# Designing a nanobody against a Ruminococcus IrrE-like protein

The target is an IrrE N-terminal-like domain-containing protein from Ruminococcus.

Target sequence: MSYISELVQSITAKYGTSSPFEICEAAGVMLMTEPLGSLKGLFTFVADSPVIILSPQTEREDRLLTCAHELGHFFLHSDIARENCLKEFEIFNMKDKVEYEANVFAAHLLIDEDEMMGYLREGSDVYETAMRLRVDPILLNLKLTELNSMGYRFDTGWTGTRLFV

Starting nanobody, numbered sequentially along the chain: DVQLVESGGGVVQPGGSLRLSCVASGYTGGFRLAGWYRQAPGKEREKVAHITSSGVTDYADSAKGRFTISRDESKNTVYLQMNSLRPEDTAAYYCRAIFRGTFDAYWGQGTLVTVSS

Modelled complex:
């Protein structure tokens, strides 16, 4: 999704950071930690204020990924979330498109393309590159899949696994 | 040890121009994000401009149309071309960078710009 990549670039230029936590602070998104059962995180509005809630069980790398995913919902899906607080279950159960877009947002935010290309050019495979980038290999594969839609020719045989349910 | 060193500050008359430079040393991976901030006496530090590794820029309203941020990847250098300078642009100007491989920001020591009539 090229428009999501452009959006991520504009956000990082505007706020001067690609850290999801710092973007929350700069954009006025309240970040909370609360038990969420089986969920890793969620995005919602409380009295018209945007809130991201992260599960206390989320490890540090997973906290970055989860926060970036929920920021994707803030920037891409706020109209849906605002009109339907209870519709978090609808968004949670909606078509894979909404979750896919949030994952693409996270992939572009957390993975520096030039750093990724540097490792791949050195001969690192997808898993080694993901380890060096300190990201989930599924997220890296998603970014490569998105780049292929823009004309690149990466091997993306590990597509279709959900990062969030 | 990563260092950012600003240069190009000085005294200039209103309407004049200056070009600030920020050179990174001690790091070879390049900028993920770089920018310029400024702080006038008695005021809070404020954004002037940012530039991403892909070349996307964002400017404070006070800088739009007068200032241009740019970078030279081969020299690990970020520039701020400041045109049509005004007395209210008088401040210490600080380079800020986030390098590839980290989310941490680094700051330079600052360079003073004085616009006096």
């Amino acid at each position: 999704m090229s428009y999501i990549s452009e959006l991520v670039q504009s956000i990082t230029a505007k706020y001067g950071t690609s850290s999801p936590f710092e973007i929350c602070e700069a954009a006025g998104v309240m970040l909370m930690t609360e038990p969420l059962g089986s969920l890793k995180g969620l995005f919602t509005f409380v009295a018209d204020s945007p809130v991201i809630i992260l599960s206390p069980q989320t490890e540090r790398e997973d906290r970055l990924l989860t926060c970036a995913h929920e920021l994707g919902h803030f920037f891409l899906h706020s109209d849906i979330a605002r009109e339907n607080c209870l519709k978090e279950f609808e968004i949670f159960n909606m078509k894979d498109k909404v979750e896919y877009e949030a994952n693409v947002f996270a992939a572009h935010l957390l993975i520096d393309e030039d750093e990724m290309m540097g490792y791949l050019r050195e001969g690192s495979d997808v898993y080694e590159t993901a380890m060096r980038l300190r990201v989930d290999p599924i997220l890296l594969n998603l970014k490569l899949t998105e780049l292929n839609s823009m004309g690149y020719r990466f091997d993306t045989g590990w597509t279709g696994t959900r990062l969030f349910v | 040890d990563v260092q950012l060193v600003e240069s190009g500050g000085g005294v200039v008359q209103p309407g004049g121009s200056l070009r600030l430079s920020c050179v990174a040393s001690g790091y070879t991976g390049g900028f993920r994000l770089a920018g310029w901030y400024r702080q006038a006496p008695g005021k809070e530090r404020e954004k002037v401009a940012h530039i991403t590794s892909s070349g996307v820029t964002d400017y404070a309203d006070s800088a739009k149309g007068r200032f241009t941020i740019s970078r030279d990847e081969s020299k690990n250098t970020v520039y701020l071309q400041m045109n049509s300078l005004r007395p209210e642009d008088t401040a210490a100007y600080y380079c800020r960078a986030i390098f590839r491989g980290t989310f941490d920001a680094y700051w330079g020591q600052g360079t003073l710009v004085t616009v006096s009539s």

Every structure and binding outcome here comes from computation rather than experiment.

## Round 1: L33M and G101N

The L33M/G101N variant, modelled with the target, is seemingly a much weaker binder than the starting design. Originally, L33 in CDR1 rests against target G16, and the backbone of G101 in CDR3 hydrogen-bonds to target E115. The variant has no reliable docked structure, so neither mutation can be singled out.

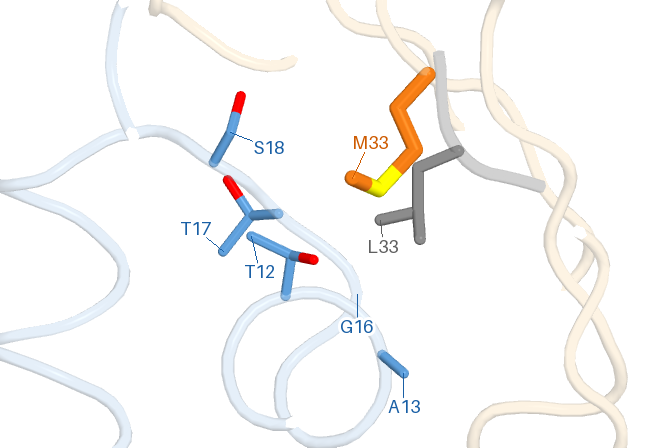
L33M near target T12, G16 and S18, with the old side chain gray, the new one orange and target residues blue. Each close-up shows one of several predicted models, with close polar atoms joined by dashes; the discussion ignores those that don't recur across predictions.

## Round 2: G101R and F103Y

With G101R and F103Y in place, predicted binding rises sharply, and this becomes the current lead. In CDR3, Y103 keeps phenylalanine's contacts with target S18 and S19 and also reaches L64. R101 loses glycine's backbone hydrogen bond and only grazes target E115. Binder R32 gains contacts with target L109 and D112, and binder E73 no longer sits near the like-charged target D114. The benefit may therefore come from the whole interface settling differently.

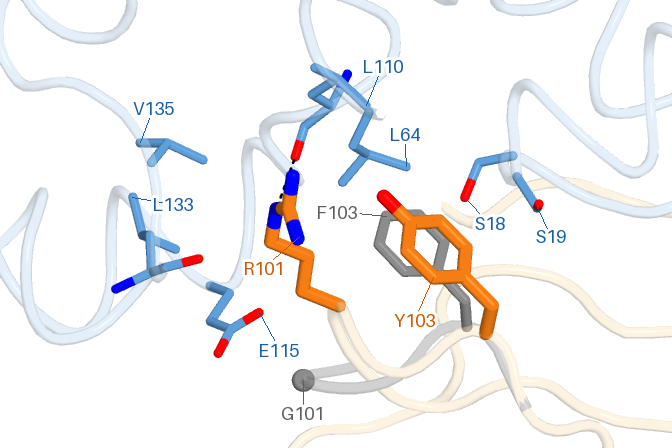
F103Y and G101R with target S18, S19, L64 and E115.

## Round 3: G29L, L33N and Y103F

For G29L, L33N and Y103F, the prediction is far weaker binding than the current lead's. In the lead, L33 lies against target T12, G16 and T17, while G29 makes no lasting contact. The variant cannot be placed with confidence. Leucine might distort CDR1 where glycine allows flexibility, but that is a guess.

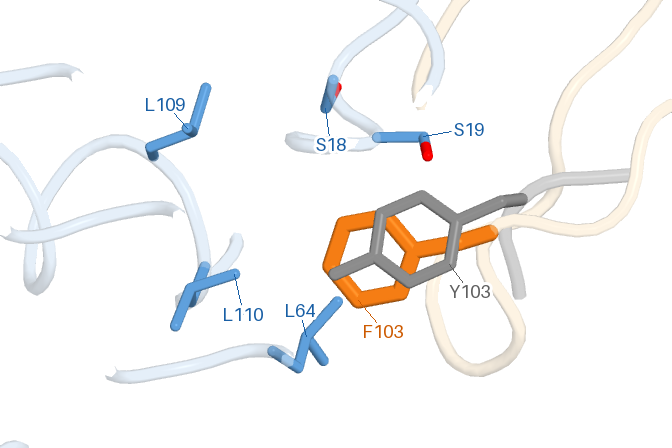
Y103F beside target S18, S19 and L64.

## Round 4: T52Q and R100L

Given T52Q and R100L, the model would expect greatly diminished binding. T52 in CDR2 had hydrogen-bonded to target Q9 and touched A13, while R100 in CDR3 lay against target E115. No dependable pose emerges. Glutamine may be too long to sit so close to the target helix, though R100L could also be responsible.

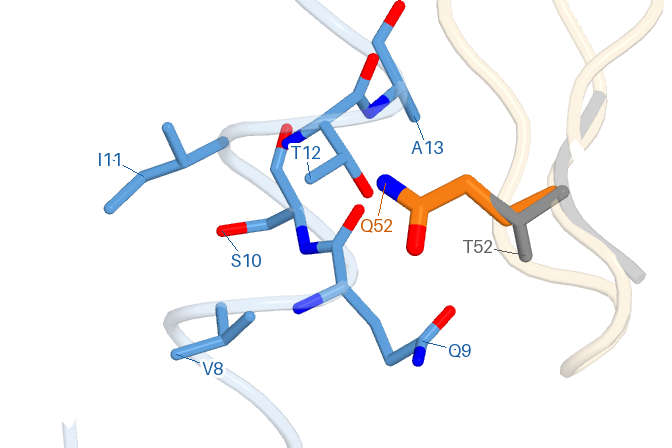
T52Q overlaid on the earlier pose, near target Q9, T12 and A13.

## Round 5: T57I and Y103L

The T57I/Y103L variant is modelled as a much weaker binder. Position 57 in CDR2 only brushes target A13 with either side chain. L103, however, loses tyrosine's contacts with target S18, S19 and L64, and binder R32 and H50 each lose a hydrogen bond. Hydrophobicity alone seems insufficient here, perhaps because the patch needs a broad ring.

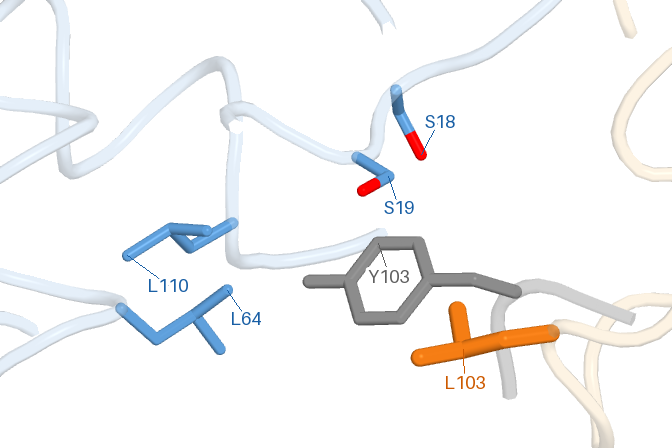
Y103L with target S18, S19, L64 and L110.

## Round 6: L33N

With L33N alone, predicted binding falls steeply. Asparagine still touches target G16 and T17, and replaces leucine's packing on T12 with hydrogen bonds to the T12 backbone and S18. Meanwhile, binder R32 loses its bond to target S18, and binder K75 its salt bridge to target D114. Other contacts form, including a salt bridge from binder R96 to target E22, so the contacts do not readily explain so large a drop.

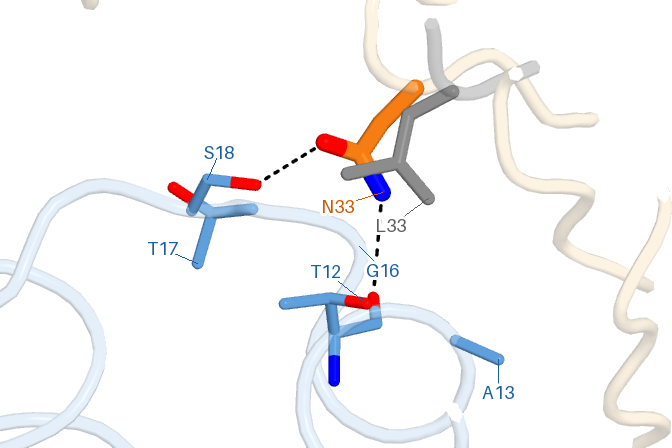
L33N among target T12, G16, T17 and S18.

## Round 7: R32I, L33I and D58S

For R32I, L33I and D58S, predicted binding is severely weakened relative to the current lead. R32 in CDR1 had hydrogen-bonded to target S18 and the L109 backbone and formed a salt bridge with D112, none of which an isoleucine side chain can do. D58 in CDR2 had rested on target A13 and K14. Without a trustworthy pose, losing R32 is only a plausible cause.

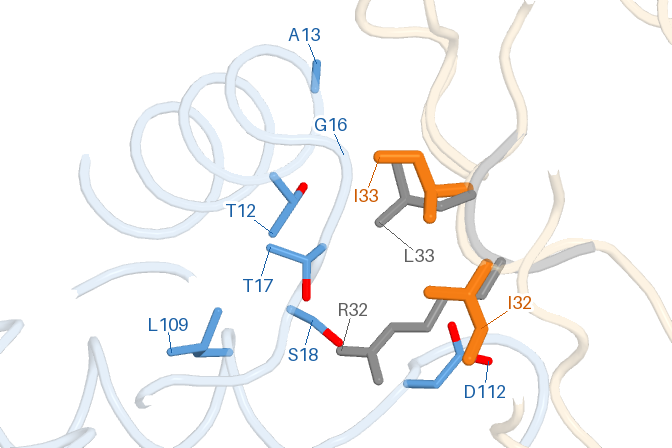
R32I and L33I overlaid on the earlier pose, near target G16, S18, L109 and D112.

## Round 8: S54Y, T57Y and R100F

Given S54Y, T57Y and R100F, the model would expect diminished binding. In CDR2, Y54 trades serine's hydrogen bond to target Q9 for one to E113 and packs against M1, Q9 and E113, while Y57 stays peripheral. F100 contacts target L110, I111 and D112 instead of E115. Binder L33 loses target T17, and H50 its bond to the target G16 backbone, suggesting that the new rings together disturb the central fit.

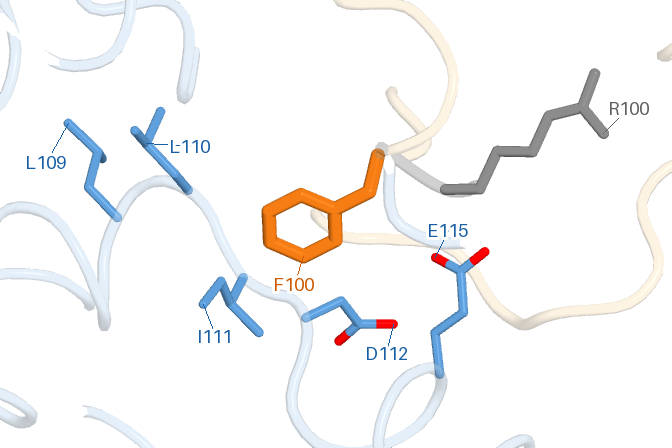
R100F with target L110, I111, D112 and E115.

## Round 9: R32Y, R101Q and Y103D

The R32Y/R101Q/Y103D variant is seemingly a far weaker binder, with no convincing modelled complex. It removes the charge that paired R32 with target D112 and puts a carboxylate where a ring met target L64. Either could be costly, whereas R101 had little contact to lose.

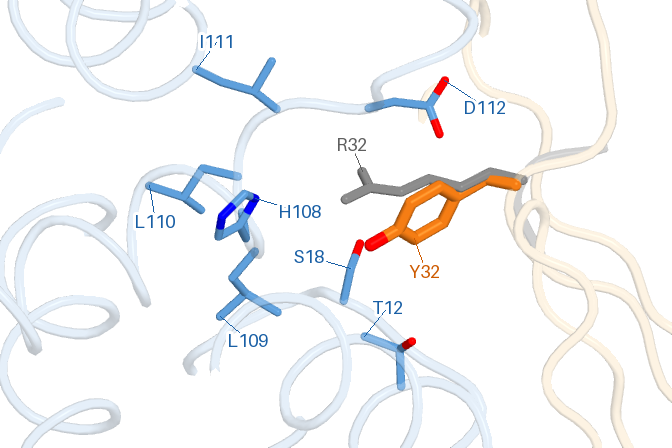
R32Y overlaid on the earlier pose, near target S18, L109 and D112.

## Round 10: T52F, D58F and R101Y

With T52F, D58F and R101Y in place, predicted binding drops sharply, and the docking is uncertain. T52 and D58 both lay against the target helix around A13, where two phenyl rings may not fit. The effect of replacing R101, which skimmed target E115, cannot be separated out.

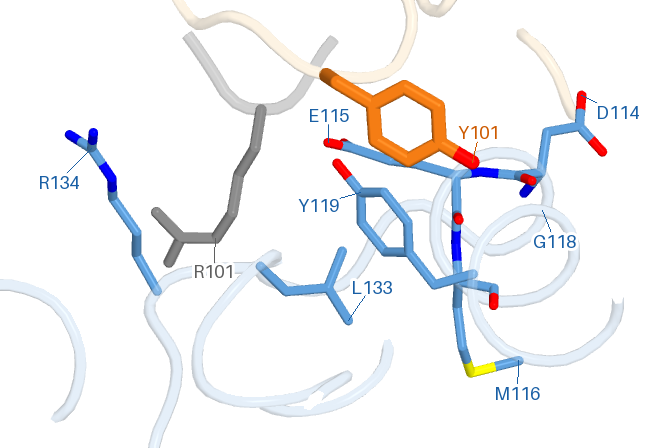
R101Y overlaid on the earlier pose, near target E115, Y119 and R134.

## Round 11: T52Q and D58E

For T52Q and D58E, the prediction is much weaker binding, without a reliable pose. Both mutations stay polar but lengthen side chains that already touch target A13. As in round 4, limited room beside the helix is a possible explanation.

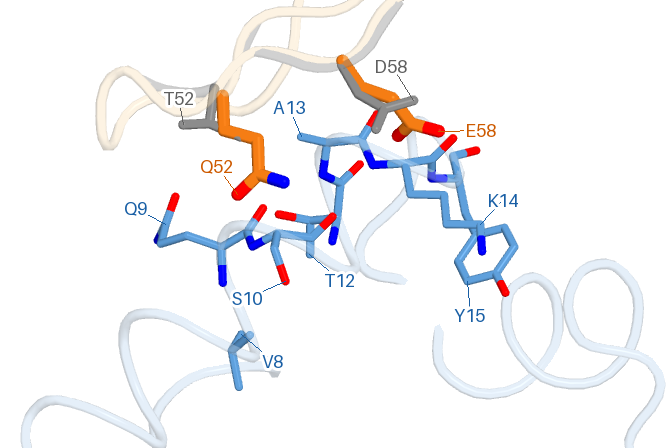
T52Q and D58E overlaid on the earlier pose, near target Q9, A13 and K14.

## Round 12: S53R and Y103H

Given S53R and Y103H, the model would expect reduced binding. In CDR2, R53 turns serine's glancing contact into a salt bridge with target D114, but binder K75 loses its own bridge to that residue. H103 makes no stable contact, suggesting that a smaller, more polar ring cannot cover target S18, S19 and L64.

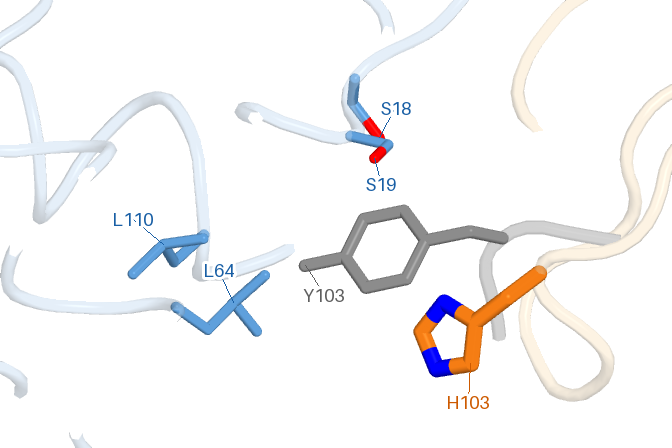
Y103H beside target S18, S19 and L64.

## Round 13: L33N, T52I and Y103F

The L33N/T52I/Y103F variant is modelled as a stronger binder and replaces the round 2 design as the current lead. I52 gives up threonine's hydrogen bond but packs along target Q9, T12 and A13. N33 hydrogen-bonds to target S18, including its backbone, and F103 adds target L110 to the ring's contacts. Binder R96 gains a salt bridge to target E22, although R32 loses several contacts.

L33N scored poorly alone, and also alongside Y103F and G29L, so its value evidently depends on context. I52 may provide that context, but it is never tested by itself.

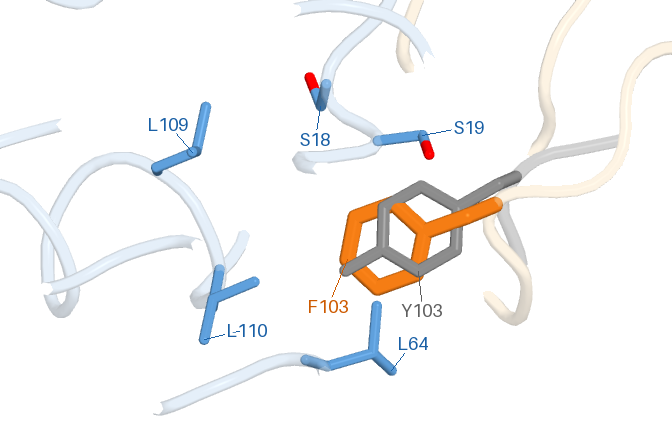
Y103F with target S18, S19, L64 and L110.

## Round 14: N33V, I52T and R101G

With N33V, I52T and R101G in place, predicted binding falls a long way, and no credible pose remains. Valine's side chain cannot hydrogen-bond to target S18, threonine offers the helix less hydrophobic surface, and glycine may loosen CDR3. Their shares of the loss are unknown.

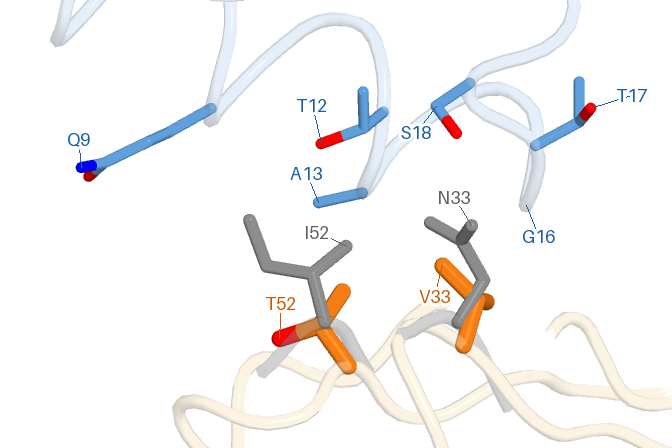
N33V and I52T near target Q9, T12, A13 and S18.

## Round 15: N33Y and D58Y

For N33Y and D58Y, predicted binding is far below the current lead's. N33 had nestled against target G16, T17 and S18, and D58 against target A13 and K14. Tyrosine could crowd either site, but the model offers no firm placement to confirm this.

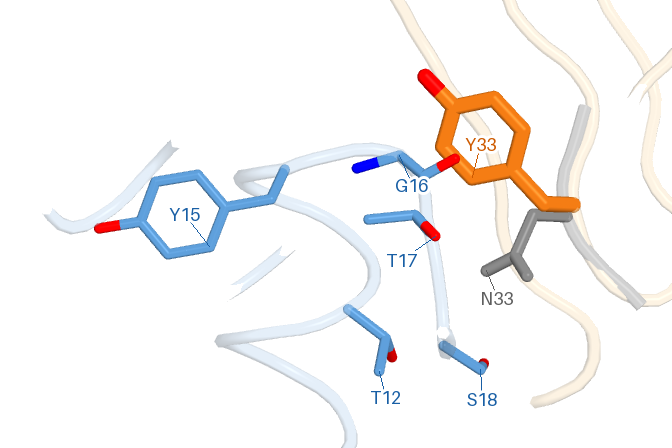
N33Y overlaid on the earlier pose, near target G16, T17 and S18.

## Round 16: N33D

Given N33D, the model would expect diminished binding. Aspartate keeps the hydrogen bonds to target S18 but loses contact with G16. Binder R32 gains hydrogen bonds, while K47 and H50 lose theirs to the target K14 backbone. Since the two side chains are similar in shape, the added charge or the lost amide donor probably shifts the fit.

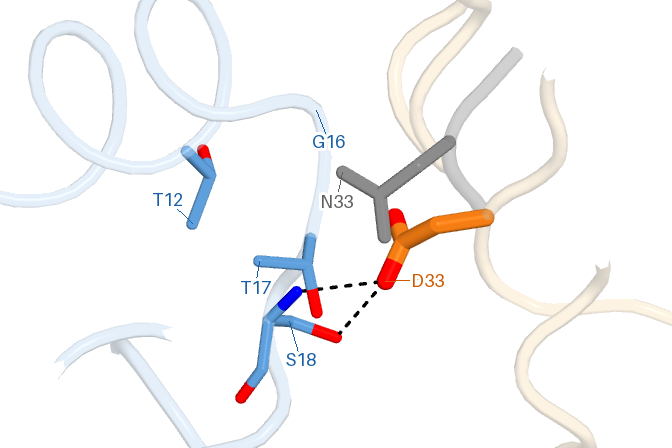
N33D among target T12, G16, T17 and S18.

## Round 17: R100Y

The R100Y variant is modelled as a stronger binder and becomes the current lead. In the round 13 design, R100 forms salt bridges with target D112 and D114, whereas Y100 lies against E115. Binder R32 gains a hydrogen bond to the target L110 backbone, and the R101 backbone gains one to target R134, despite the two arginines' like charges. Tyrosine may seat CDR3 well enough to outweigh the lost bridges.

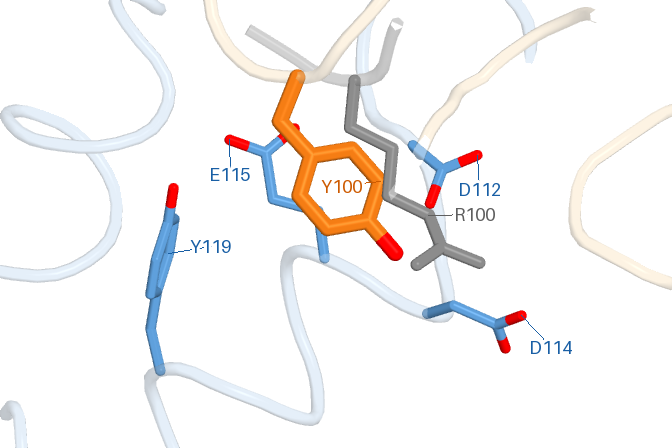
R100Y with target D112, D114, E115 and Y119.

## The final design

The best design overall is the round 17 variant, predicted to bind far better than the start, with a confidently modelled interface. It carries L33N, T52I, R100Y and G101R, and position 103 is back to phenylalanine.

Final sequence: DVQLVESGGGVVQPGGSLRLSCVASGYTGGFRNAGWYRQAPGKEREKVAHIISSGVTDYADSAKGRFTISRDESKNTVYLQMNSLRPEDTAAYYCRAIFYRTFDAYWGQGTLVTVSS

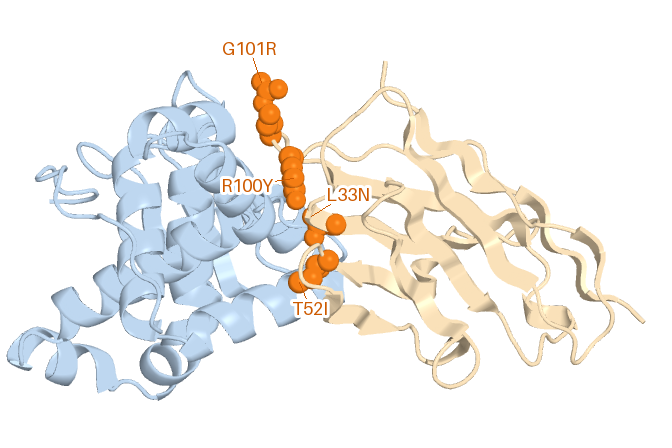
The whole final complex, with the target pale blue, the binder pale orange and side chains that differ from the start as orange spheres.

## What this target wants from a binder

The predictions favor a close fit along target Q9 to S19. Binder K47, H50 and R96 hydrogen-bond to exposed backbone there, with R96 also pairing with target E22. A compact, branched isoleucine at binder position 52 suits the helix, and in its company position 33 favors neutral asparagine, bonded to target S18.

At binder position 103, the predictions favor phenylalanine or tyrosine over target S18, S19 and L64. Near the acidic stretch from target D112 to E115, they favor tyrosine at binder position 100 and support keeping R32. Binder R101 is present in every improved design, though its own contribution is never isolated.

The predictions argue against aspartate at binder position 33 and, from combined mutations only, against glutamine or phenylalanine at 52, leucine, histidine or aspartate at 103, and replacing R32 or D58. An extra hydrogen bond or salt bridge is no guarantee of better predicted binding, so judge each mutation by what happens to the whole interface.